The target is the CRISPR type III-B/RAMP module-associated protein Cmr5 from a Candidatus Bathyarchaeota archaeon.

Target sequence: MEALNYPKILVEKFYRLAFNRNFAEAERLLGRIKNRLPKGDWGKGFLAALEGVLAACRTRDDKYVFVNKLPNDKKQLLKAAKDFRLRKESQVSSDFDKGFFTAWEYLAKIMAEGKVKRPS

Starting nanobody, numbered sequentially along the chain: QVQLAESGGGLVQAGGSLRLSCAASGRTSGILLMGWFRQAPGKERDFVAGIIIFNDKTYYADSVKGRFTITRDNYKNTLYLQMDSLKPEDTAVYYCKGWFGFGIFAAINFVWGQGTLVTVSS

The two are predicted to dock like this:
């Protein structure tokens, strides 16, 4: 029922590439995703979330590599997706935050579906 | 916990400049993104600018692009917003925001500062 406001197939592929450390391909795909996002603050927030994940995956500093600690359990992932949905729907949520947390909500959903595995 | 403290707001004439600061303290190692938002009277908080901590990539609302510059000092955990060519429409309470996570989705959260008032007179 949600409007088609981001290219889900490309975003799933982006997460898979980033988590498998295929950074050059992930970066190229991110450019294609950017061109298919809404241009306003929602799209900027969405893009910022993806770029944040990519940048975090690239770092070798263990205290900043939080993506390796993402939950692997389906129940925890579905709970996280619900939490991200609630945050983006809060009354203080800007369009930037709505886009930002939609990108994280989608990641949690596709991880729960087994389509993407955390990097470690 | 992370705490954010804004400073640098004030009264300025249209066309003038201000520089806002946001000092981050506490457990700052998990911050992913920092940014500035603003709230004009009777309006919702709107995005102004953001910066990704890991690579300093920046984002701007269209209304401020070219006039505002977001930067940070990684030594001091301080975020800055340089505001040039200010207009009366920029009058608002400006808030610093940090998005952070510590490797658990439930810990990916955000925190707001207390806000600093910017008034731009014609």

All structures and outcomes described here are computed predictions, and none has been measured in an experiment.

## Design 1: Ile52 to Phe

Mutating Ile52 to Phe in the binder's CDR2 sharply reduces predicted binding. The isoleucine rests against Glu51 and Gly52 on a target helix, whereas the ring lies over Ala48 and Gly52. Binder Tyr59 also loses target Leu47, and binder Ile108 loses its backbone hydrogen bond to target Arg87. A glycine lets a partner come very close to a helix, and the ring is probably too bulky for that close fit. Ile52 stays.

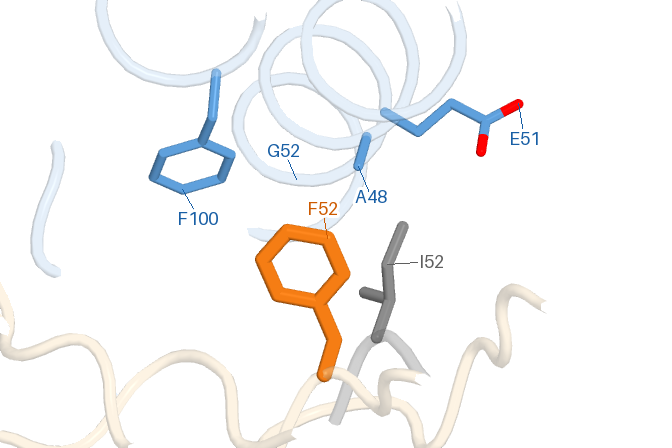
Ile52 to Phe, with the old side chain in gray, the new one in orange, and target Ala48, Glu51, Gly52 and Phe100 in blue. The close-ups each come from a single predicted structure, whose polar contacts are dashed; some don't hold up in repeat predictions, and the text doesn't count them.

## Design 2: Leu33 to Trp

With Leu33 to Trp in CDR1, the nanobody is predicted to bind more weakly than the starting design. Both side chains lie against target Phe96 and Phe100, so the contacts alone do not explain the loss. The indole finds no new partner for its extra bulk, and the mutation is dropped.

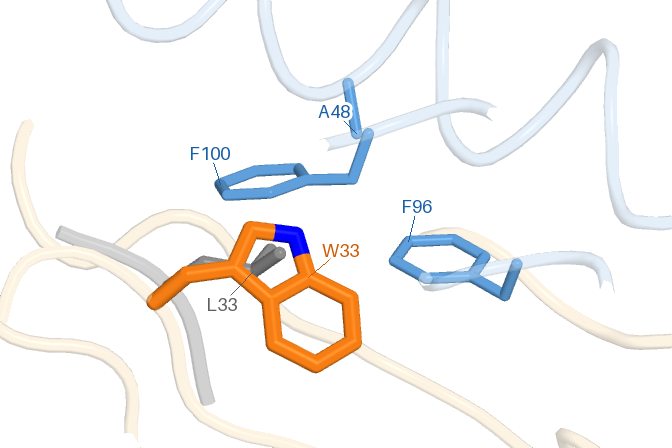
Leu33 to Trp beside target Ala48, Phe96 and Phe100.

## Design 3: Phe54 to Met

Phe54 to Met in CDR2 leaves predicted binding about the same. The phenylalanine covers target Ala55, Ala56, Tyr64 and Phe66, and methionine makes similar contacts, trading Phe66 for Thr59. This patch seems to accept a flexible hydrophobic chain as readily as a ring. The starting sequence remains the best design so far.

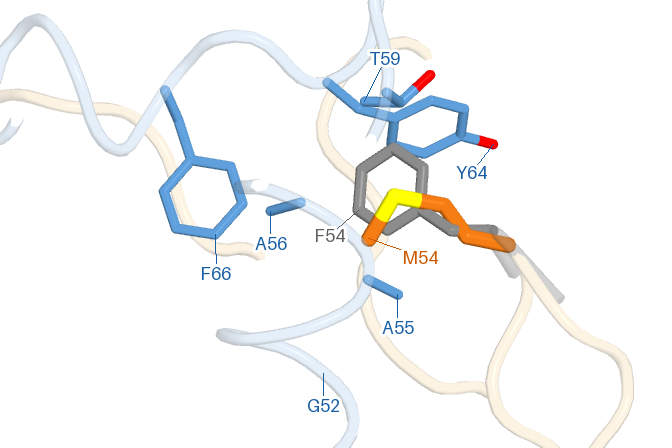
Phe54 to Met with target Ala55, Ala56, Thr59, Tyr64 and Phe66.

## Design 4: Asn55 to Leu

The modelled interface deteriorates severely with Asn55 to Leu, also in CDR2. The asparagine only grazes target Ala55, and the mutant cannot be placed reliably on the target, so there are no new contacts to interpret. Asparagine often supports tight turns, and it may matter here for the shape of the loop. It is retained.

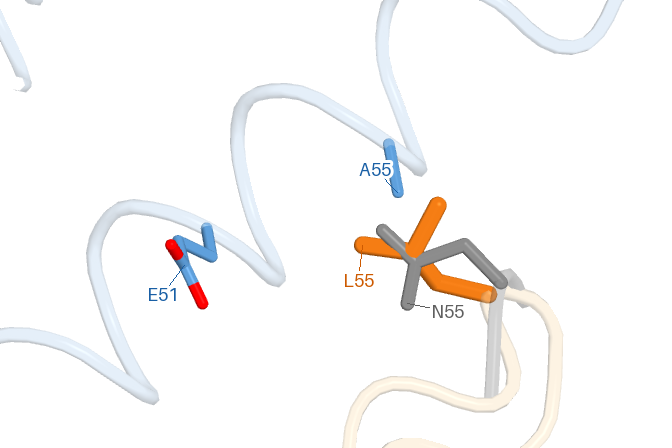
Asn55 to Leu near target Glu51 and Ala55.

## Design 5: Phe102 to Ile and Ile108 to Met

Two CDR3 mutations, Phe102 to Ile and Ile108 to Met, together leave predicted binding essentially unchanged. Residue 102 brushes target Phe66 before, and Phe66 and Phe84 after. Ile108 sits against target Phe84 and Trp104 with a backbone hydrogen bond to Arg87, while Met108 merely skims Arg87. A new contact between binder Leu32 and target Gly52 may offset some of that loss. Neither mutation is kept.

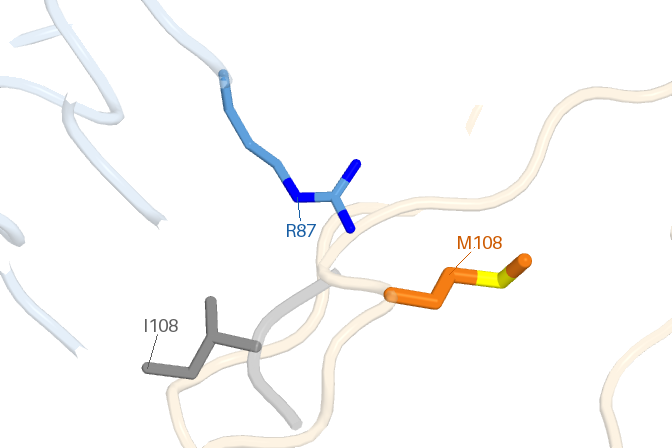
Ile108 to Met near target Arg87, with the old binder superimposed on the new pose.

## Design 6: Trp99 to Phe

Changing Trp99 to Phe in CDR3 improves the modelled interface. The tryptophan lies among target Phe96, Phe100 and Phe101 and donates a hydrogen bond to Asp97. Phenylalanine gives up that bond but stays in contact with all these residues. Meanwhile binder Leu32 gains target Gly52, Phe100 and Trp104, although binder Leu33 loses target Phe100. The smaller ring plausibly preserves the aromatic packing while letting CDR1 settle against the helices. This becomes the best design so far.

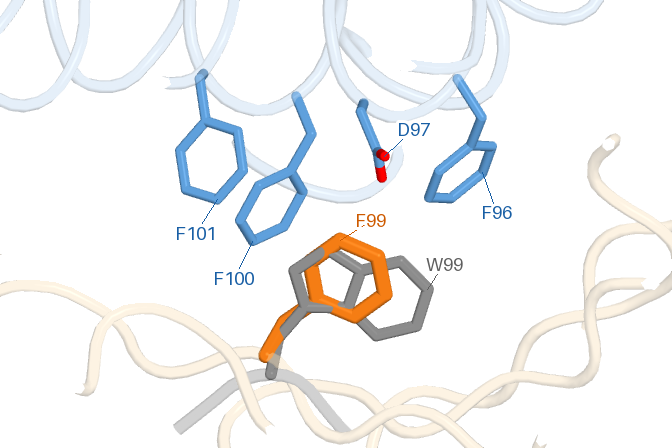
Trp99 to Phe among target Phe96, Asp97, Phe100 and Phe101.

## Design 7: Phe99 to Leu and Gly101 to Arg

Combining Phe99 to Leu with Gly101 to Arg in CDR3 gives a design predicted to bind far more weakly. Beforehand, Phe99 sits in the target's aromatic cluster and Gly101 lightly touches target Phe66 and Trp104. Afterwards no dependable pose emerges. Losing the ring could be responsible, as could forcing a long, charged side chain toward a hydrophobic surface, and this pair cannot separate the two. Both mutations are discarded.

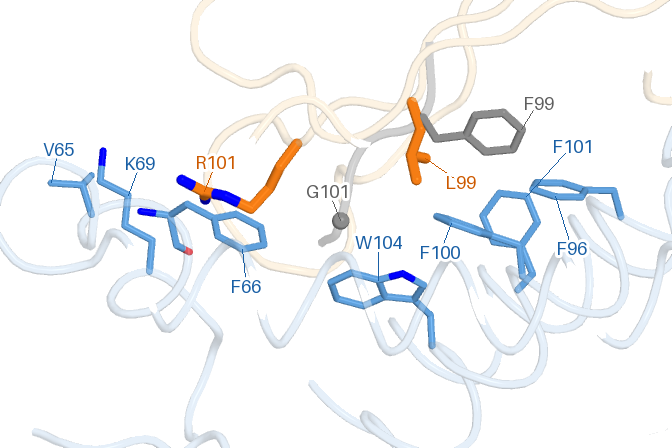
Phe99 to Leu and Gly101 to Arg, with target residues including Phe66, Phe96, Phe100, Phe101 and Trp104.

## Design 8: Asn109 to Tyr

Predicted binding is improved by Asn109 to Tyr in CDR3. The asparagine contacts target Phe84 and Phe101. Tyrosine keeps both, extends to Asp83 and Arg87, and hydrogen bonds to Asp83. It appears well suited to this border between aromatic and charged residues, offering a ring to one side and a hydroxyl to the other. Tyr109 is carried forward with Phe99.

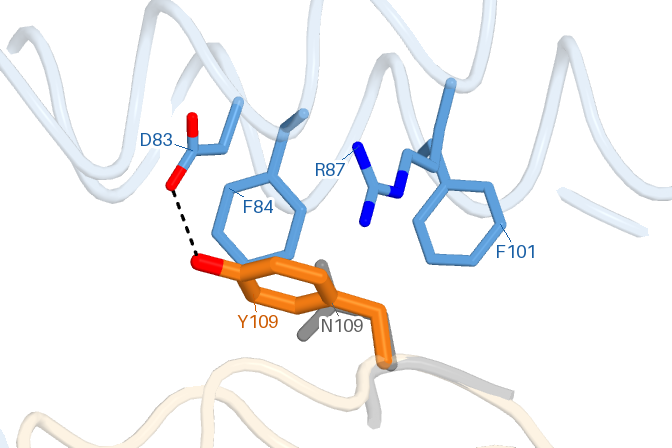
Asn109 to Tyr with target Asp83, Phe84, Arg87 and Phe101.

## Design 9: Phe54 to Leu and Ala106 to Ser

With Phe54 to Leu in CDR2 and Ala106 to Ser in CDR3, the nanobody is predicted to bind more tightly. Leucine keeps target Ala55 and Ala56 but gives up the ring's contacts with Thr59 and Phe66. Residue 106 has no consistent target partner as either alanine or serine. The contacts do not account for the gain, and neither mutation can be credited alone. Both join the best design so far.

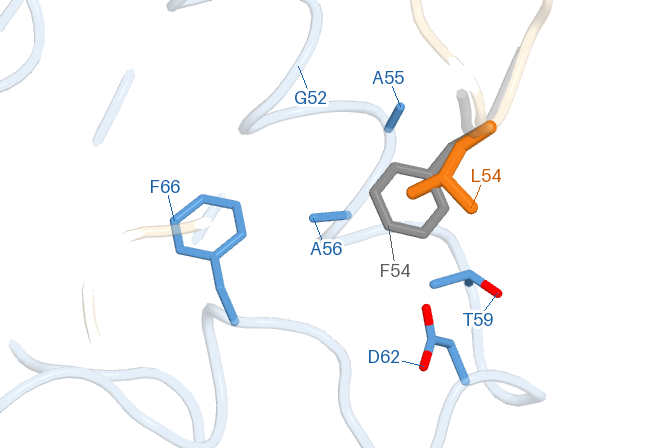
Phe54 to Leu near target Ala55, Ala56, Thr59 and Phe66.

## Design 10: Ser29 to Thr

Ser29 to Thr in CDR1 makes no appreciable difference to predicted binding. Serine just reaches target Tyr64, and threonine makes no lasting contact. The position seems too peripheral for an added methyl group to matter, and Ser29 stays.

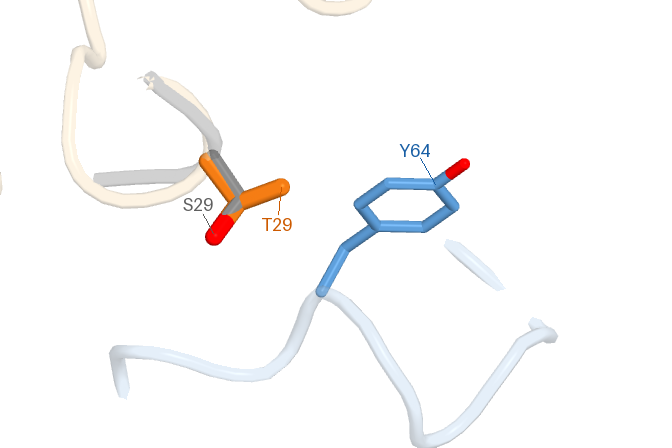
Ser29 to Thr with target Tyr64.

## Design 11: Leu54 to Trp

Mutating Leu54 to Trp in CDR2 greatly reduces predicted binding. The indole keeps target Ala55 but exchanges Ala56 for Thr59, and the binder shifts. Binder Ile52, Phe105 and Ile108 pick up contacts, while Leu32 loses target Trp104 and both Phe37 and Phe99 lose target Phe96. Since Leu, Met and Phe are all accommodated here, tryptophan probably exceeds the available room and disturbs the aromatic packing elsewhere. Leu54 is retained.

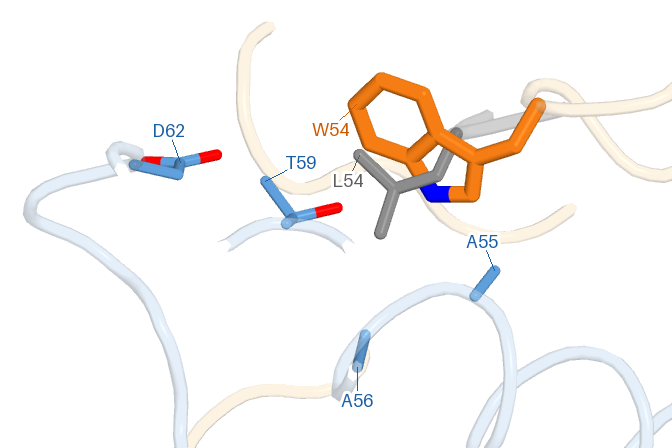
Leu54 to Trp beside target Ala55, Ala56, Thr59 and Asp62.

## Design 12: Leu32 to Tyr

After Leu32 to Tyr in CDR1, the modelled interface is about as good as before. Tyrosine keeps the leucine's contacts with target Gly52, Phe66 and Trp104, adds Phe100, and hydrogen bonds to Trp104. Binder Leu33 and Ile53 gain target Phe100 and Tyr64 respectively, while binder Phe102 loses target Leu107. The cost of burying a hydroxyl may cancel the gains. The mutation is not adopted.

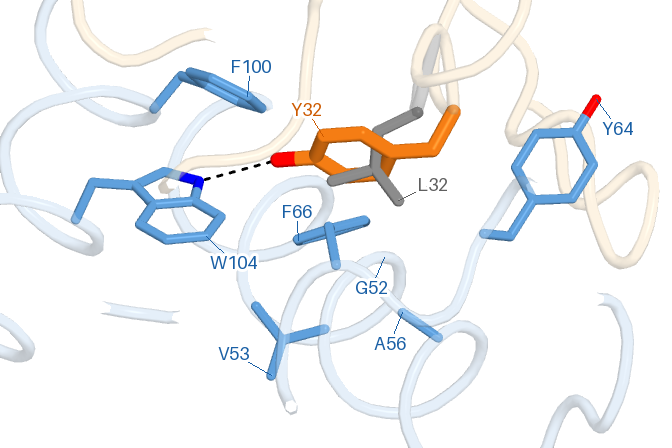
Leu32 to Tyr among target Gly52, Tyr64, Phe66, Phe100 and Trp104.

## Design 13: Phe99 to Leu

When Phe99 to Leu is made alone in CDR3, the modelled interface deteriorates sharply. Leucine holds target Phe100 and reaches Trp104 but loses Phe96, Asp97 and Phe101. The pose shifts, and despite new contacts from binder Leu33 and Phe105, Phe37 leaves target Phe96, Phe102 leaves target Phe84, and Tyr109 loses its hydrogen bond to target Asp83.

An aromatic ring at 99 thus seems to hold the binder in register, and Phe99 stays. This mutation could have been enough to cause the loss in design 7, though the effect of Arg101 remains unknown.

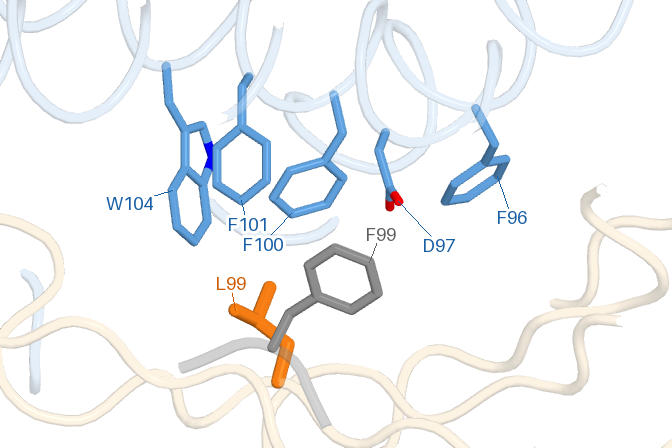
Phe99 to Leu with target Phe96, Asp97, Phe100, Phe101 and Trp104.

## Design 14: Ser29 to Asn

Predicted binding is effectively unchanged by Ser29 to Asn in CDR1. Serine grazes target Tyr64, and asparagine brushes both Lys63 and Tyr64. As with threonine, a small polar residue at this rim apparently contributes little, and serine is kept.

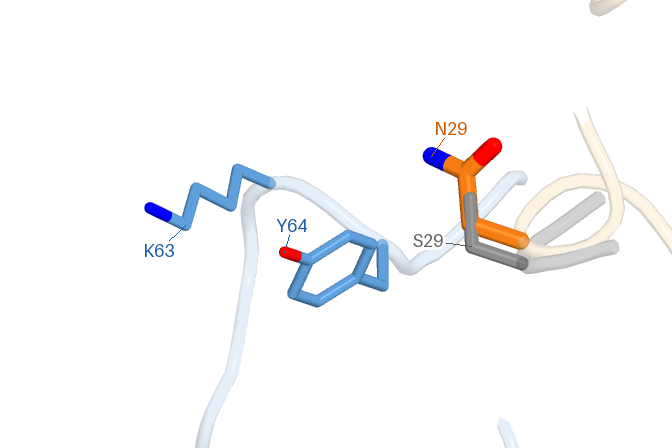
Ser29 to Asn near target Lys63 and Tyr64.

## Design 15: Ile52 to Leu

The CDR2 mutation Ile52 to Leu is predicted to bind about as well as the best design so far. Either isomer rests on target Glu51 and Gly52. Binder Tyr59 gains packing and a hydrogen bond with target Glu51, and binder Leu33 regains target Phe100, without net benefit. Taken with design 1, this suggests that modest size matters more here than branching. Ile52 remains.

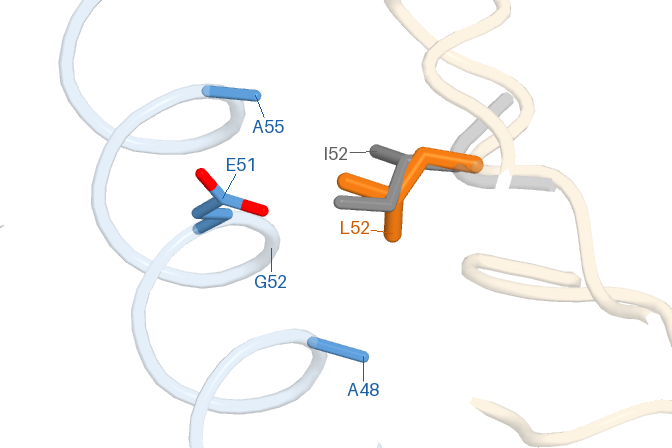
Ile52 to Leu with target Ala48, Glu51, Gly52 and Ala55.

## Design 16: Lys57 to Asn

Lys57 to Asn in CDR2 leaves predicted binding roughly level. The salt bridge to target Glu51 becomes a hydrogen bond, and binder Asn55 also bonds to that glutamate. Binder Ile52 and Tyr59 gain target Ala48 and Lys44 respectively. Neutral donors, perhaps helped by this extra packing, seem able to stand in for the charge. Lys57 is kept.

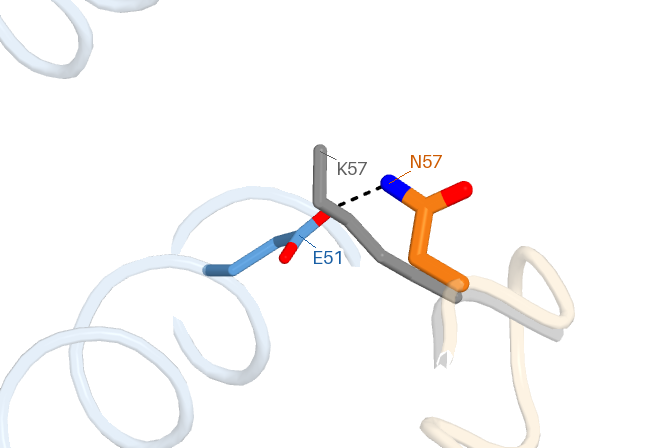
Lys57 to Asn beside target Glu51.

## Design 17: Phe100 to Leu

Changing the binder's Phe100 to Leu in CDR3 has little effect on predicted binding. Both side chains make only glancing contact with target Trp104, which probably explains why this ring is dispensable when its neighbour at 99 is not. The mutation is not carried forward.

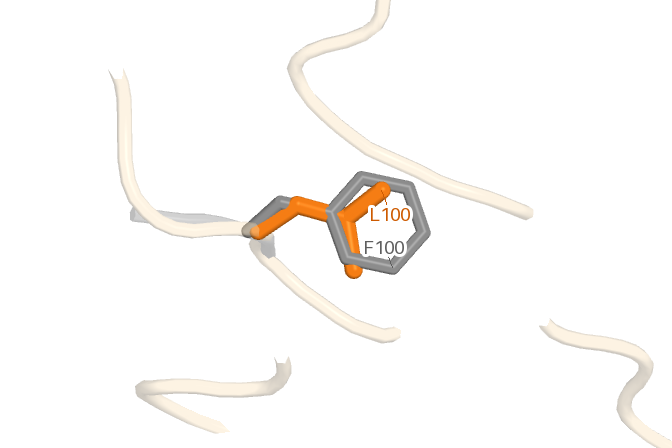
Binder Phe100 to Leu, with no target residue near enough to be drawn.

## What the predictions favor

The best design overall is design 9, which carries Phe54 to Leu, Trp99 to Phe, Ala106 to Ser and Asn109 to Tyr. It is predicted to bind far more tightly than the starting nanobody, and its interface is modelled with confidence.

Final sequence: QVQLAESGGGLVQAGGSLRLSCAASGRTSGILLMGWFRQAPGKERDFVAGIIILNDKTYYADSVKGRFTITRDNYKNTLYLQMDSLKPEDTAVYYCKGFFGFGIFSAIYFVWGQGTLVTVSS

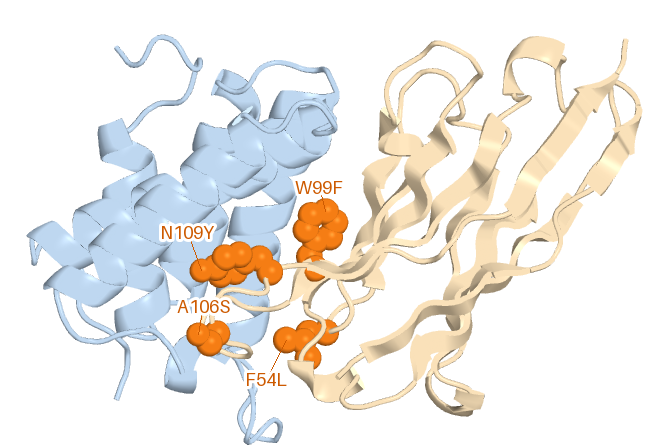
The final complex, with the target in pale blue, the binder in pale orange, and side chains that differ from the start as orange spheres.

The predictions favor a binder that covers the target's aromatic surface with closely fitting hydrophobic side chains. At binder position 99, facing target Phe96, Phe100 and Phe101, phenylalanine does better than tryptophan and far better than leucine. At 109, tyrosine is favored, combining aromatic packing with a hydrogen bond to target Asp83. Binder Leu32, Leu33, Phe37, Phe47 and Phe110 extend this hydrophobic face, and in the final model Phe102 fills a patch that includes target Leu70, Phe84, Trp104 and Leu107.

Along the target helix from Glu51 to Ala56, the models favor medium-sized hydrophobic residues: Ile or Leu at binder 52, and Leu at 54, whose gain is seen only together with Ser106. Salt bridges join binder Lys57, Asp62 and Lys97 to target Glu51, Lys44 and Asp97 respectively, although asparagine serves about as well at 57. The mutations tried at the peripheral binder positions 29 and 100 change little.

The predictions argue against oversized rings in the binder (Trp at 33 or 54, Phe at 52), against leucine in place of Asn55, and against giving up the aromatic ring at 99.